Biochemist: The target is a DUF2399 domain-containing protein from Micromonospora sp. KC723: MKHALTLREIRRLAPLRLAPQTVHVCENPRVLEAAADVGAAAAIVCTMGNPTTVTLALLDAVMESPDVRLLYHGDFDWPGIAIADRIMRRYHAQPWQFMAADYRWAVAQATERGTPQQPLTGRASETPWDPALSSAMAETATAIHEEAVIGRLLDDLRRRR

The starting minibinder is: MISAFLLIRPLLDEPEDEEDEGRIRRVRLADGSYLYAVVFRKGGHRFQLEVYSDEPLTLAELRRFIR

Here is the predicted structure of the unmutated complex.
Amino acid sequence: MKHALTLREIRRLAPLRLAPQTVHVCENPRVLEAAADVGAAAAIVCTMGNPTTVTLALLDAVMESPDVRLLYHGDFDWPGIAIADRIMRRYHAQPWQFMAADYRWAVAQATERGTPQQPLTGRASETPWDPALSSAMAETATAIHEEAVIGRLLDDLRRRR
Amino acid sequence: MISAFLLIRPLLDEPEDEEDEGRIRRVRLADGSYLYAVVFRKGGHRFQLEVYSDEPLTLAELRRFIR
């Protein structure tokens, strides 16, 4: 016979446990705010620009749930690539609009709109999930931060009909 | 279908009420929608799980996000 669980009983029975679902990981709280405004229908973890140690603690807690899958988006700059590689290796996360084609699209959008582009600096890192991404970034030498692509991220977060 | 989504984020400032840790709270928002929030800890850090919904959720509907 099943018994009704209260929300207090959920905490007593186990630490945080998510139902099976895909969780989208982002860094910038503006993605979170935009998703709330449009009534997103997806699960989101926002790291809020916290240090990597805090981010890993958060994702460790999320991944204690055995049937959660992570989709990860980060900044298109070399520090962001390094963080993304670490997260993808640790959790077997998949890229969320974080491929060479996505980068090239974002650069084209910035150029078309006349948006000031940030130079890409620092030591190049490999992108094992898509080797073309590292090459495209090195050739173009433009950094693209999460804010520049919020609209495209939101398209994936909207409820499908 | 219920229009609802799950968000999880770090807490930058400490929560004001430690007794809310692990307890899900329902908040009615200014636009008439609902927020279900619970604080949890991992690795010495505090985080908040949030479920935003246009309508009140039953326990069965909440279990779509948390178990």

Structural biologist: All the structures and binding outcomes here are computed predictions, with no experiment behind them.

Biochemist: Binder Leu6 rests on target Ala43 and pairs backbones with Ile44, while binder Phe65 and Arg67 pair with target Ala19 and Arg17. Would a Leu6Gly, Phe65Asp, Arg67Leu variant bind less well than the starting design?

Structural biologist: Yes, far less well in the prediction, with no reliable pose. Glycine may loosen the first strand, but the substitutions' effects cannot be separated.

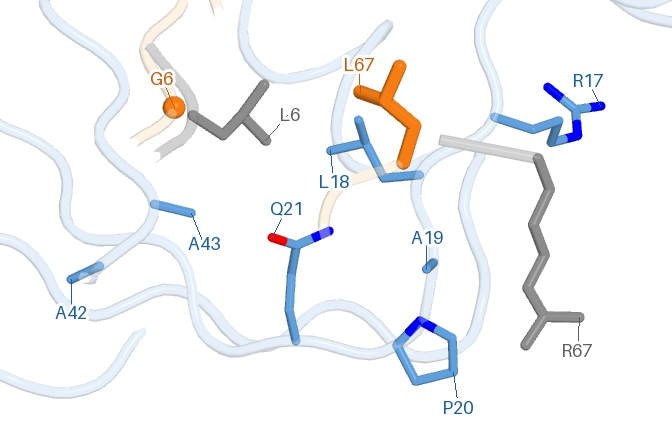
Arg67Leu and Leu6Gly are overlaid on the earlier pose near target Arg17, Ala19 and Ala43, with old side chains gray, new ones orange and target residues blue. Here and below, any dashes link polar atoms that lie close in one sampled model; the text goes by what most predictions agree on, which may be fewer bonds.

Biochemist: Binder Ile24, in the second strand, has no steady target contact. What does Ile24Val do to engagement?

Structural biologist: It probably weakens it. Valine touches target Arg11 and Leu13 and pairs backbones with Arg11, but binder Arg23 now lies near target Arg12, so repulsion may offset those gains.

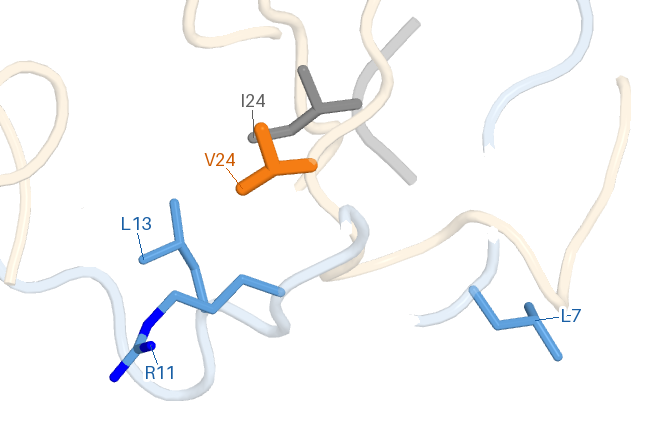
Ile24Val is shown with target Leu7, Arg11 and Leu13.

Biochemist: The backbone of Phe65, in the binder's helix, hydrogen-bonds to target Ala19 and Gln21. Does Phe65Ile alone gain or lose affinity?

Structural biologist: Predicted affinity falls sharply, and no convincing complex forms. Backbone contacts don't explain that; perhaps the ring holds the helix in place.

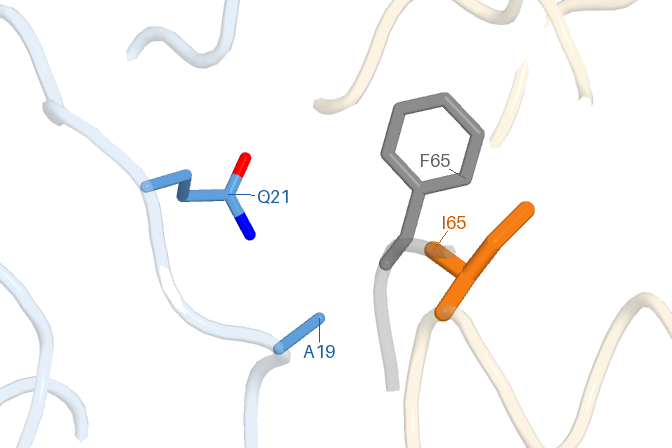
Phe65Ile is shown with target Ala19 and Gln21.

Biochemist: Binder Phe65 and Arg67 bond to the target's Arg17 to Gln21 stretch, which binder Ile66 only grazes. Would Phe65Tyr, Ile66Glu and Arg67Gln together bind less well?

Structural biologist: Yes, far less well, with no dependable pose predicted. The altered polarity and charge may unsettle this end of the binder, though no single substitution can be blamed.

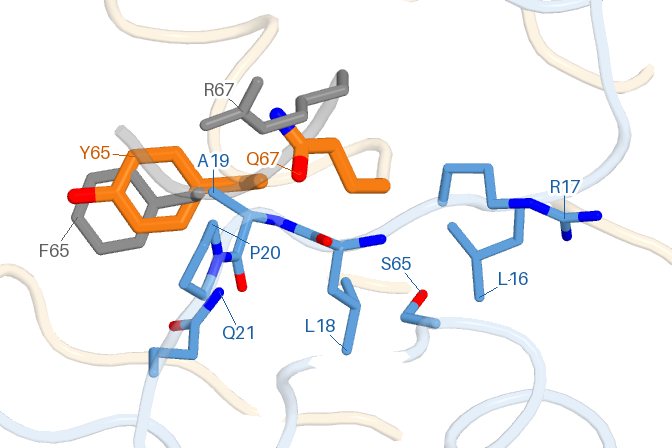
Phe65Tyr and Arg67Gln are overlaid on the earlier pose near target Arg17, Ala19 and Gln21.

Biochemist: Binder Ala4 brushes target Ala40 and Ala41. Binder Lys42, in the third strand, lies against target Ala57, Asp60 and Ala61 and salt-bridges to Glu64. What do you predict for Ala4Val with Lys42Phe?

Structural biologist: Probably weaker engagement. Val4 pairs backbones with target Ala42, and Phe42 still meets the target helix, but the salt bridge disappears. That acidic patch plausibly prefers lysine.

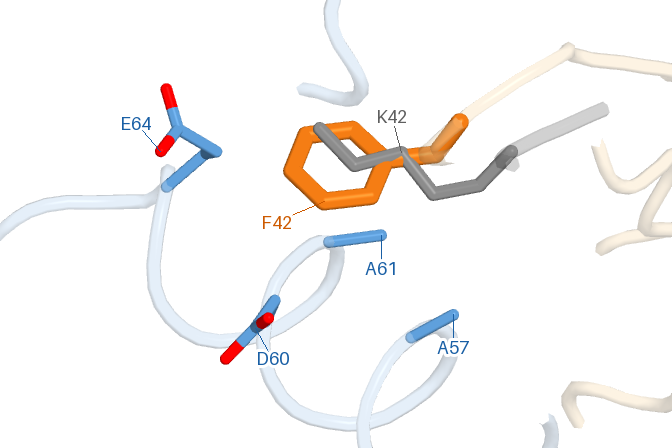
Lys42Phe is shown with target Ala57, Asp60, Ala61 and Glu64.

Biochemist: Binder Leu6, in the first strand, contacts target Ala43 and Ile44. Does Leu6Met gain or lose affinity?

Structural biologist: It gains predicted affinity and becomes the current lead. Methionine keeps those contacts, reaches target Leu18 and adds backbone pairing with Ala42. Its longer, flexible side chain seems to fill this hydrophobic space better.

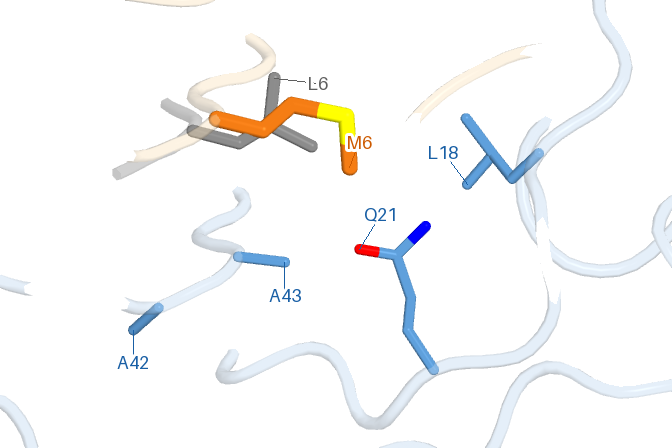
Leu6Met is shown with target Leu18, Ala42 and Ala43.

Biochemist: Binder Ser3, in the opening loop, has no stable target partner. Would Ser3Asp bind less well than the current lead?

Structural biologist: Yes, it is predicted to. Aspartate forms a salt bridge with target Arg161, so the contacts don't explain the decline.

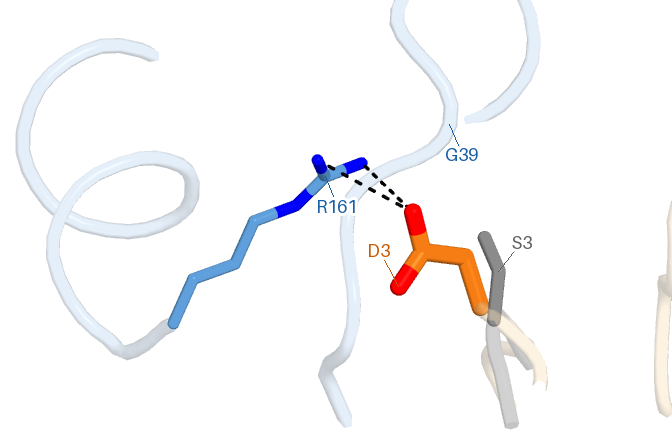
Ser3Asp is shown with target Gly39 and Arg161.

Biochemist: Binder Arg9, in the first strand, skims target Cys46 and Met48. How should Arg9Ile affect engagement?

Structural biologist: It is probably much weaker. Isoleucine settles against target Met48, while binder Phe40 loses target Leu58. A short, branched side chain may fit poorly, though the contacts hardly explain so large a drop.

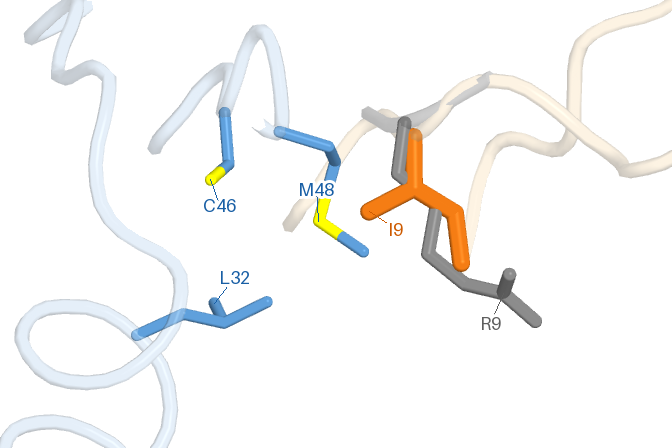
Arg9Ile is shown with target Leu32, Cys46 and Met48.

Biochemist: Binder Phe47, in the fourth strand, sits against target Val54, Ala57 and Leu58. Is affinity gained or lost with Phe47Leu?

Structural biologist: Much of the predicted affinity is lost, along with any reliable pose. Leucine is presumably too small to cover that helix face as the ring does.

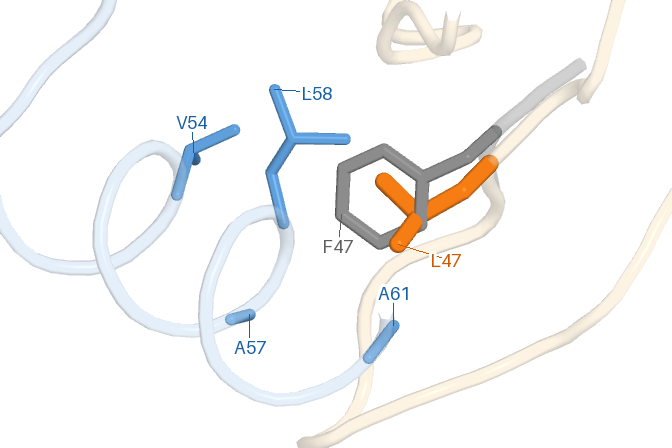
Phe47Leu is shown with target Val54, Ala57 and Leu58.

Biochemist: Binder loop residue Glu21 just reaches target Arg12. Would Glu21Val bind less well?

Structural biologist: No, about as well in the prediction, so the lead stays. Val21 hydrogen-bonds to target Arg12 through its backbone, suggesting that the glutamate side chain adds little.

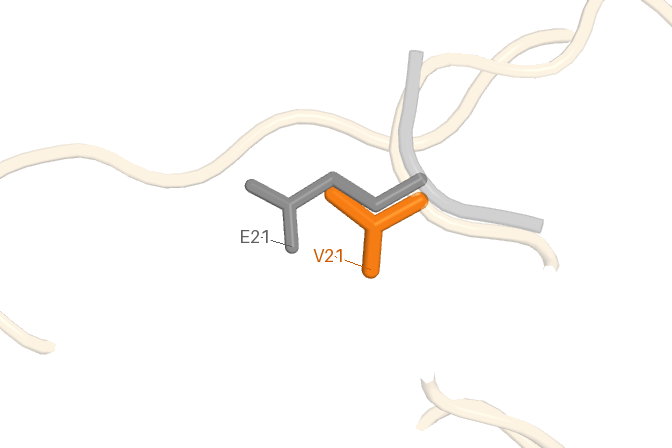
Glu21Val is shown with no target residue close enough to draw.

Biochemist: Besides that light Glu21 contact, binder Arg23 grazes target Arg11 and Arg12. What do you expect from Glu21Arg with Arg23Asn?

Structural biologist: Probably weaker engagement. The Arg21 backbone bonds to target Arg12, which Asn23 scarcely meets, and binder Phe40 loses target Leu58. Replacing an acid with a base near target arginines may hurt, but either substitution could be responsible.

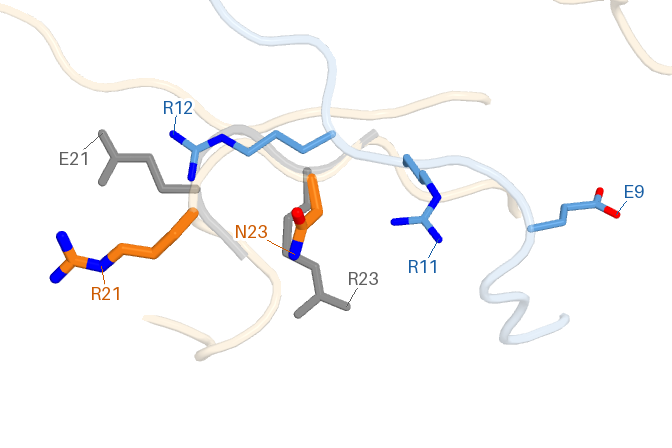
Arg23Asn and Glu21Arg are shown with target Glu9, Arg11 and Arg12.

Biochemist: Binder Ser3 still lacks a partner, binder Phe5 rests on target Ala36 and Ala42, and binder Arg26 brushes target Thr6, Leu7 and Ile10. Does combining Ser3Asp, Phe5Leu and Arg26Glu gain or lose affinity?

Structural biologist: It gains predicted affinity, and all three join Met6 in the current lead. Asp3 salt-bridges to target Arg158, and Leu5 nestles among target Ala35, Ala36, Ala40, Ala42 and Ile44. Glu26 makes both backbone pairing and a salt bridge with target Arg8. Charge matching and a snugger fit may both help; since Ser3Asp alone fares worse, the gain apparently needs at least one of its companions.

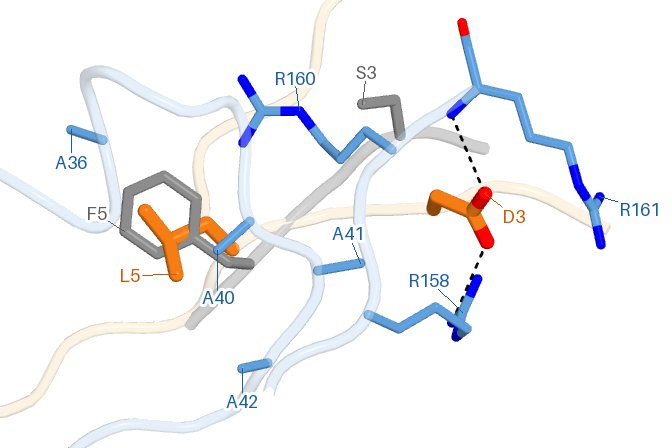
Phe5Leu and Ser3Asp are shown with target Ala36, Ala40, Ala42, Arg158 and Arg161.

Biochemist: Binder Arg9 now lies against target Met48, and binder Arg25 against target Leu7. Would Arg9Tyr with Arg25Tyr bind less well?

Structural biologist: No, it is predicted to bind better, and both enter the current lead. Tyr9 spans target Leu32 and Met48, while Tyr25 covers target Leu7 and Glu9. Binder Ala30 also pairs backbones with target His3. The rings probably cover these largely nonpolar surfaces better, though neither earns the credit alone.

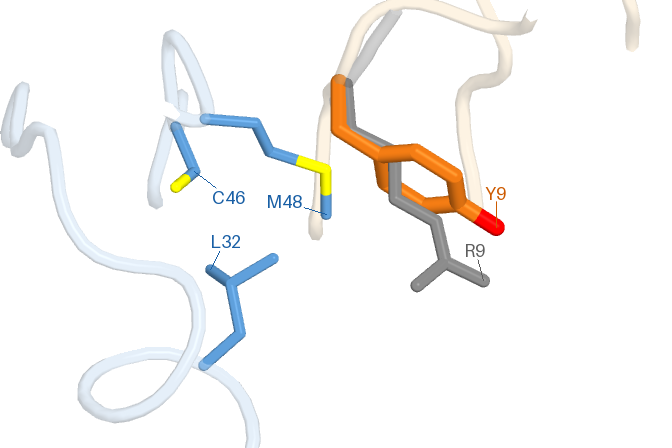
Arg9Tyr is shown with target Leu32, Cys46 and Met48.

Biochemist: Binder Leu7 contacts target Leu32 and Ile44, and binder Phe47 covers target Val54, Ala57 and Leu58. What follows from Leu7Asn with Phe47Glu?

Structural biologist: Probably far weaker engagement, as no trustworthy pose emerges. Burying an amide and a carboxylate against hydrophobic patches likely strips away their water without compensation.

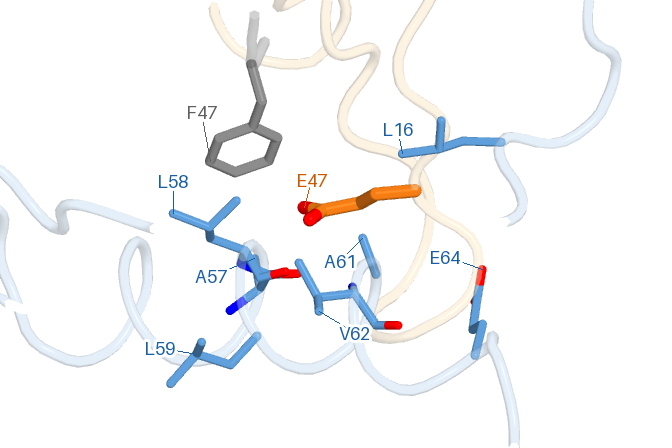
Phe47Glu is overlaid on the earlier pose near target Ala57, Leu58 and Ala61.

Biochemist: Binder Met1 makes glancing contact with target Arg158. Does Met1Arg gain or lose affinity?

Structural biologist: Neither; predicted affinity is about the same, and the lead stays. Arg1 lies against target Arg158, where added contact and charge repulsion may cancel.

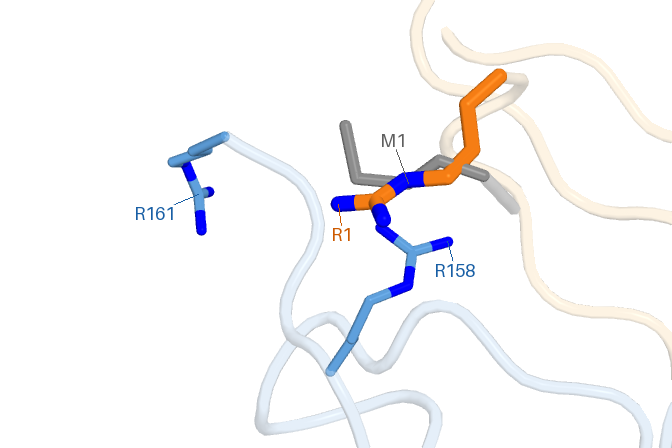
Met1Arg is shown with target Arg158 and Arg161.

Biochemist: Binder Tyr9 touches target Leu32 and Met48, and binder Phe40, in the third strand, bridges target Leu16 and Ala61. Would Tyr9Arg with Phe40Val bind less well?

Structural biologist: Yes, far less well by prediction. Arg9 keeps only target Met48, Val40 keeps only target Leu16, and binder Asp3 loses its salt bridge. Removing both rings probably leaves gaps, though their shares are unknown.

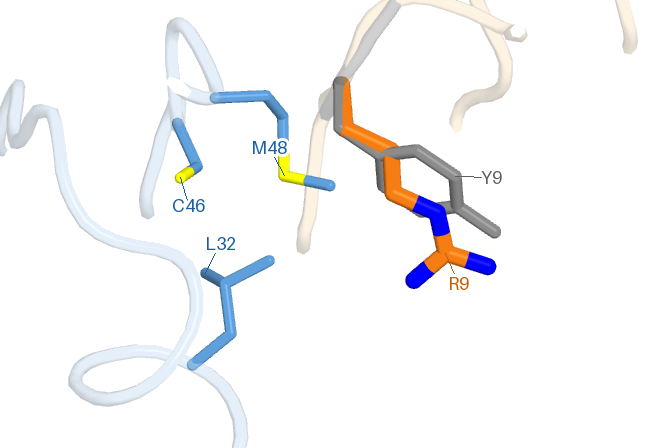
Tyr9Arg is shown with target Leu32, Cys46 and Met48.

Biochemist: Binder Leu49, in the fourth strand, lightly touches target Leu16 and Leu18. What do you predict for Leu49Phe?

Structural biologist: Probably much weaker engagement, with no credible placement on the target. The ring may be too bulky for the interface or the binder's own core.

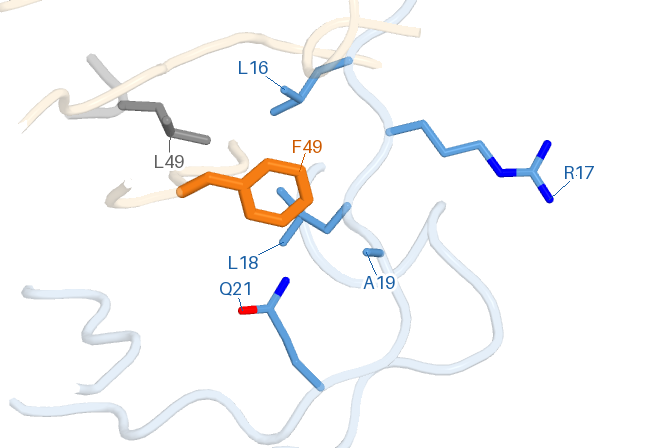
Leu49Phe is overlaid on the earlier pose near target Leu16 and Leu18.

Biochemist: Binder Ile66, in the tail, skims target Leu13 and the Leu16 to Ala19 loop. Does Ile66Tyr gain or lose affinity?

Structural biologist: It loses predicted affinity. Tyrosine rests on target Leu13 and pairs backbones with Arg17, but binder Asp31 loses its salt bridge to target Lys2, and binder Ala30 leaves target Leu5. The local gain may come at the expense of distant contacts.

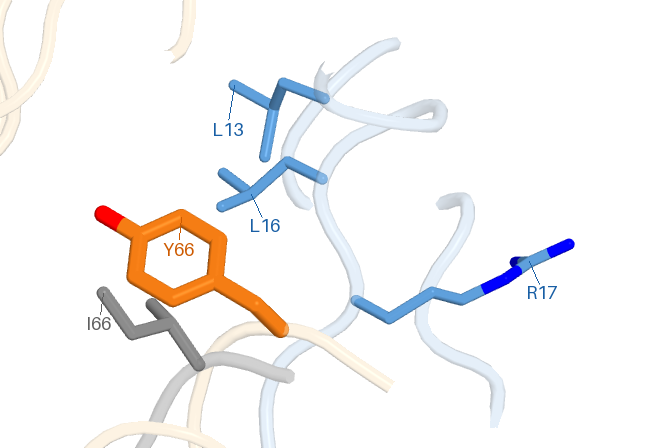
Ile66Tyr is shown near target Leu13, Leu16 and Arg17, with the old binder overlaid on the new pose.

Biochemist: Which design comes out best overall?

Structural biologist: The one carrying Ser3Asp, Phe5Leu, Leu6Met, Arg9Tyr, Arg25Tyr and Arg26Glu. It is predicted to bind far better than the starting design, with a confidently modelled interface: MIDALMLIYPLLDEPEDEEDEGRIYEVRLADGSYLYAVVFRKGGHRFQLEVYSDEPLTLAELRRFIR

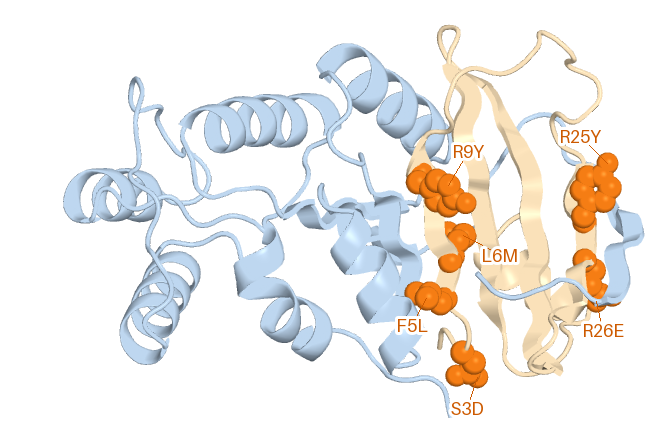
The final complex shows the target in pale blue and the binder in pale orange, with side chains that differ from the start as orange spheres.

Biochemist: So what does this target want from a binder?

Structural biologist: The predictions favor backbone pairing along two target stretches, Ala42 to Cys46 and His3 to Leu13. Along the first, they favor binder Leu5, Met6, Leu7 and Tyr9, which cover nonpolar surface. Along the second, they favor binder Ile24, an aromatic Tyr25 and an acidic Glu26 facing target Arg8. Of the adopted substitutions, only Leu6Met helps demonstrably on its own in these predictions; the others arrive in groups.

Against the target helix from Val54 to Glu64, the favored designs keep rings at binder positions 40 and 47 and lysine at 42. They also keep binder Phe65, Ile66 and Arg67 beside the target's Arg17 to Gln21 stretch. Binder positions 1 and 21 tolerate some change.

The predictions argue against polar residues on the hydrophobic patches, shrinking binder Phe47 or Phe65, isoleucine at 9, and extra bulk at 49 or 66. They also show that a new salt bridge or hydrogen bond does not by itself make a better design.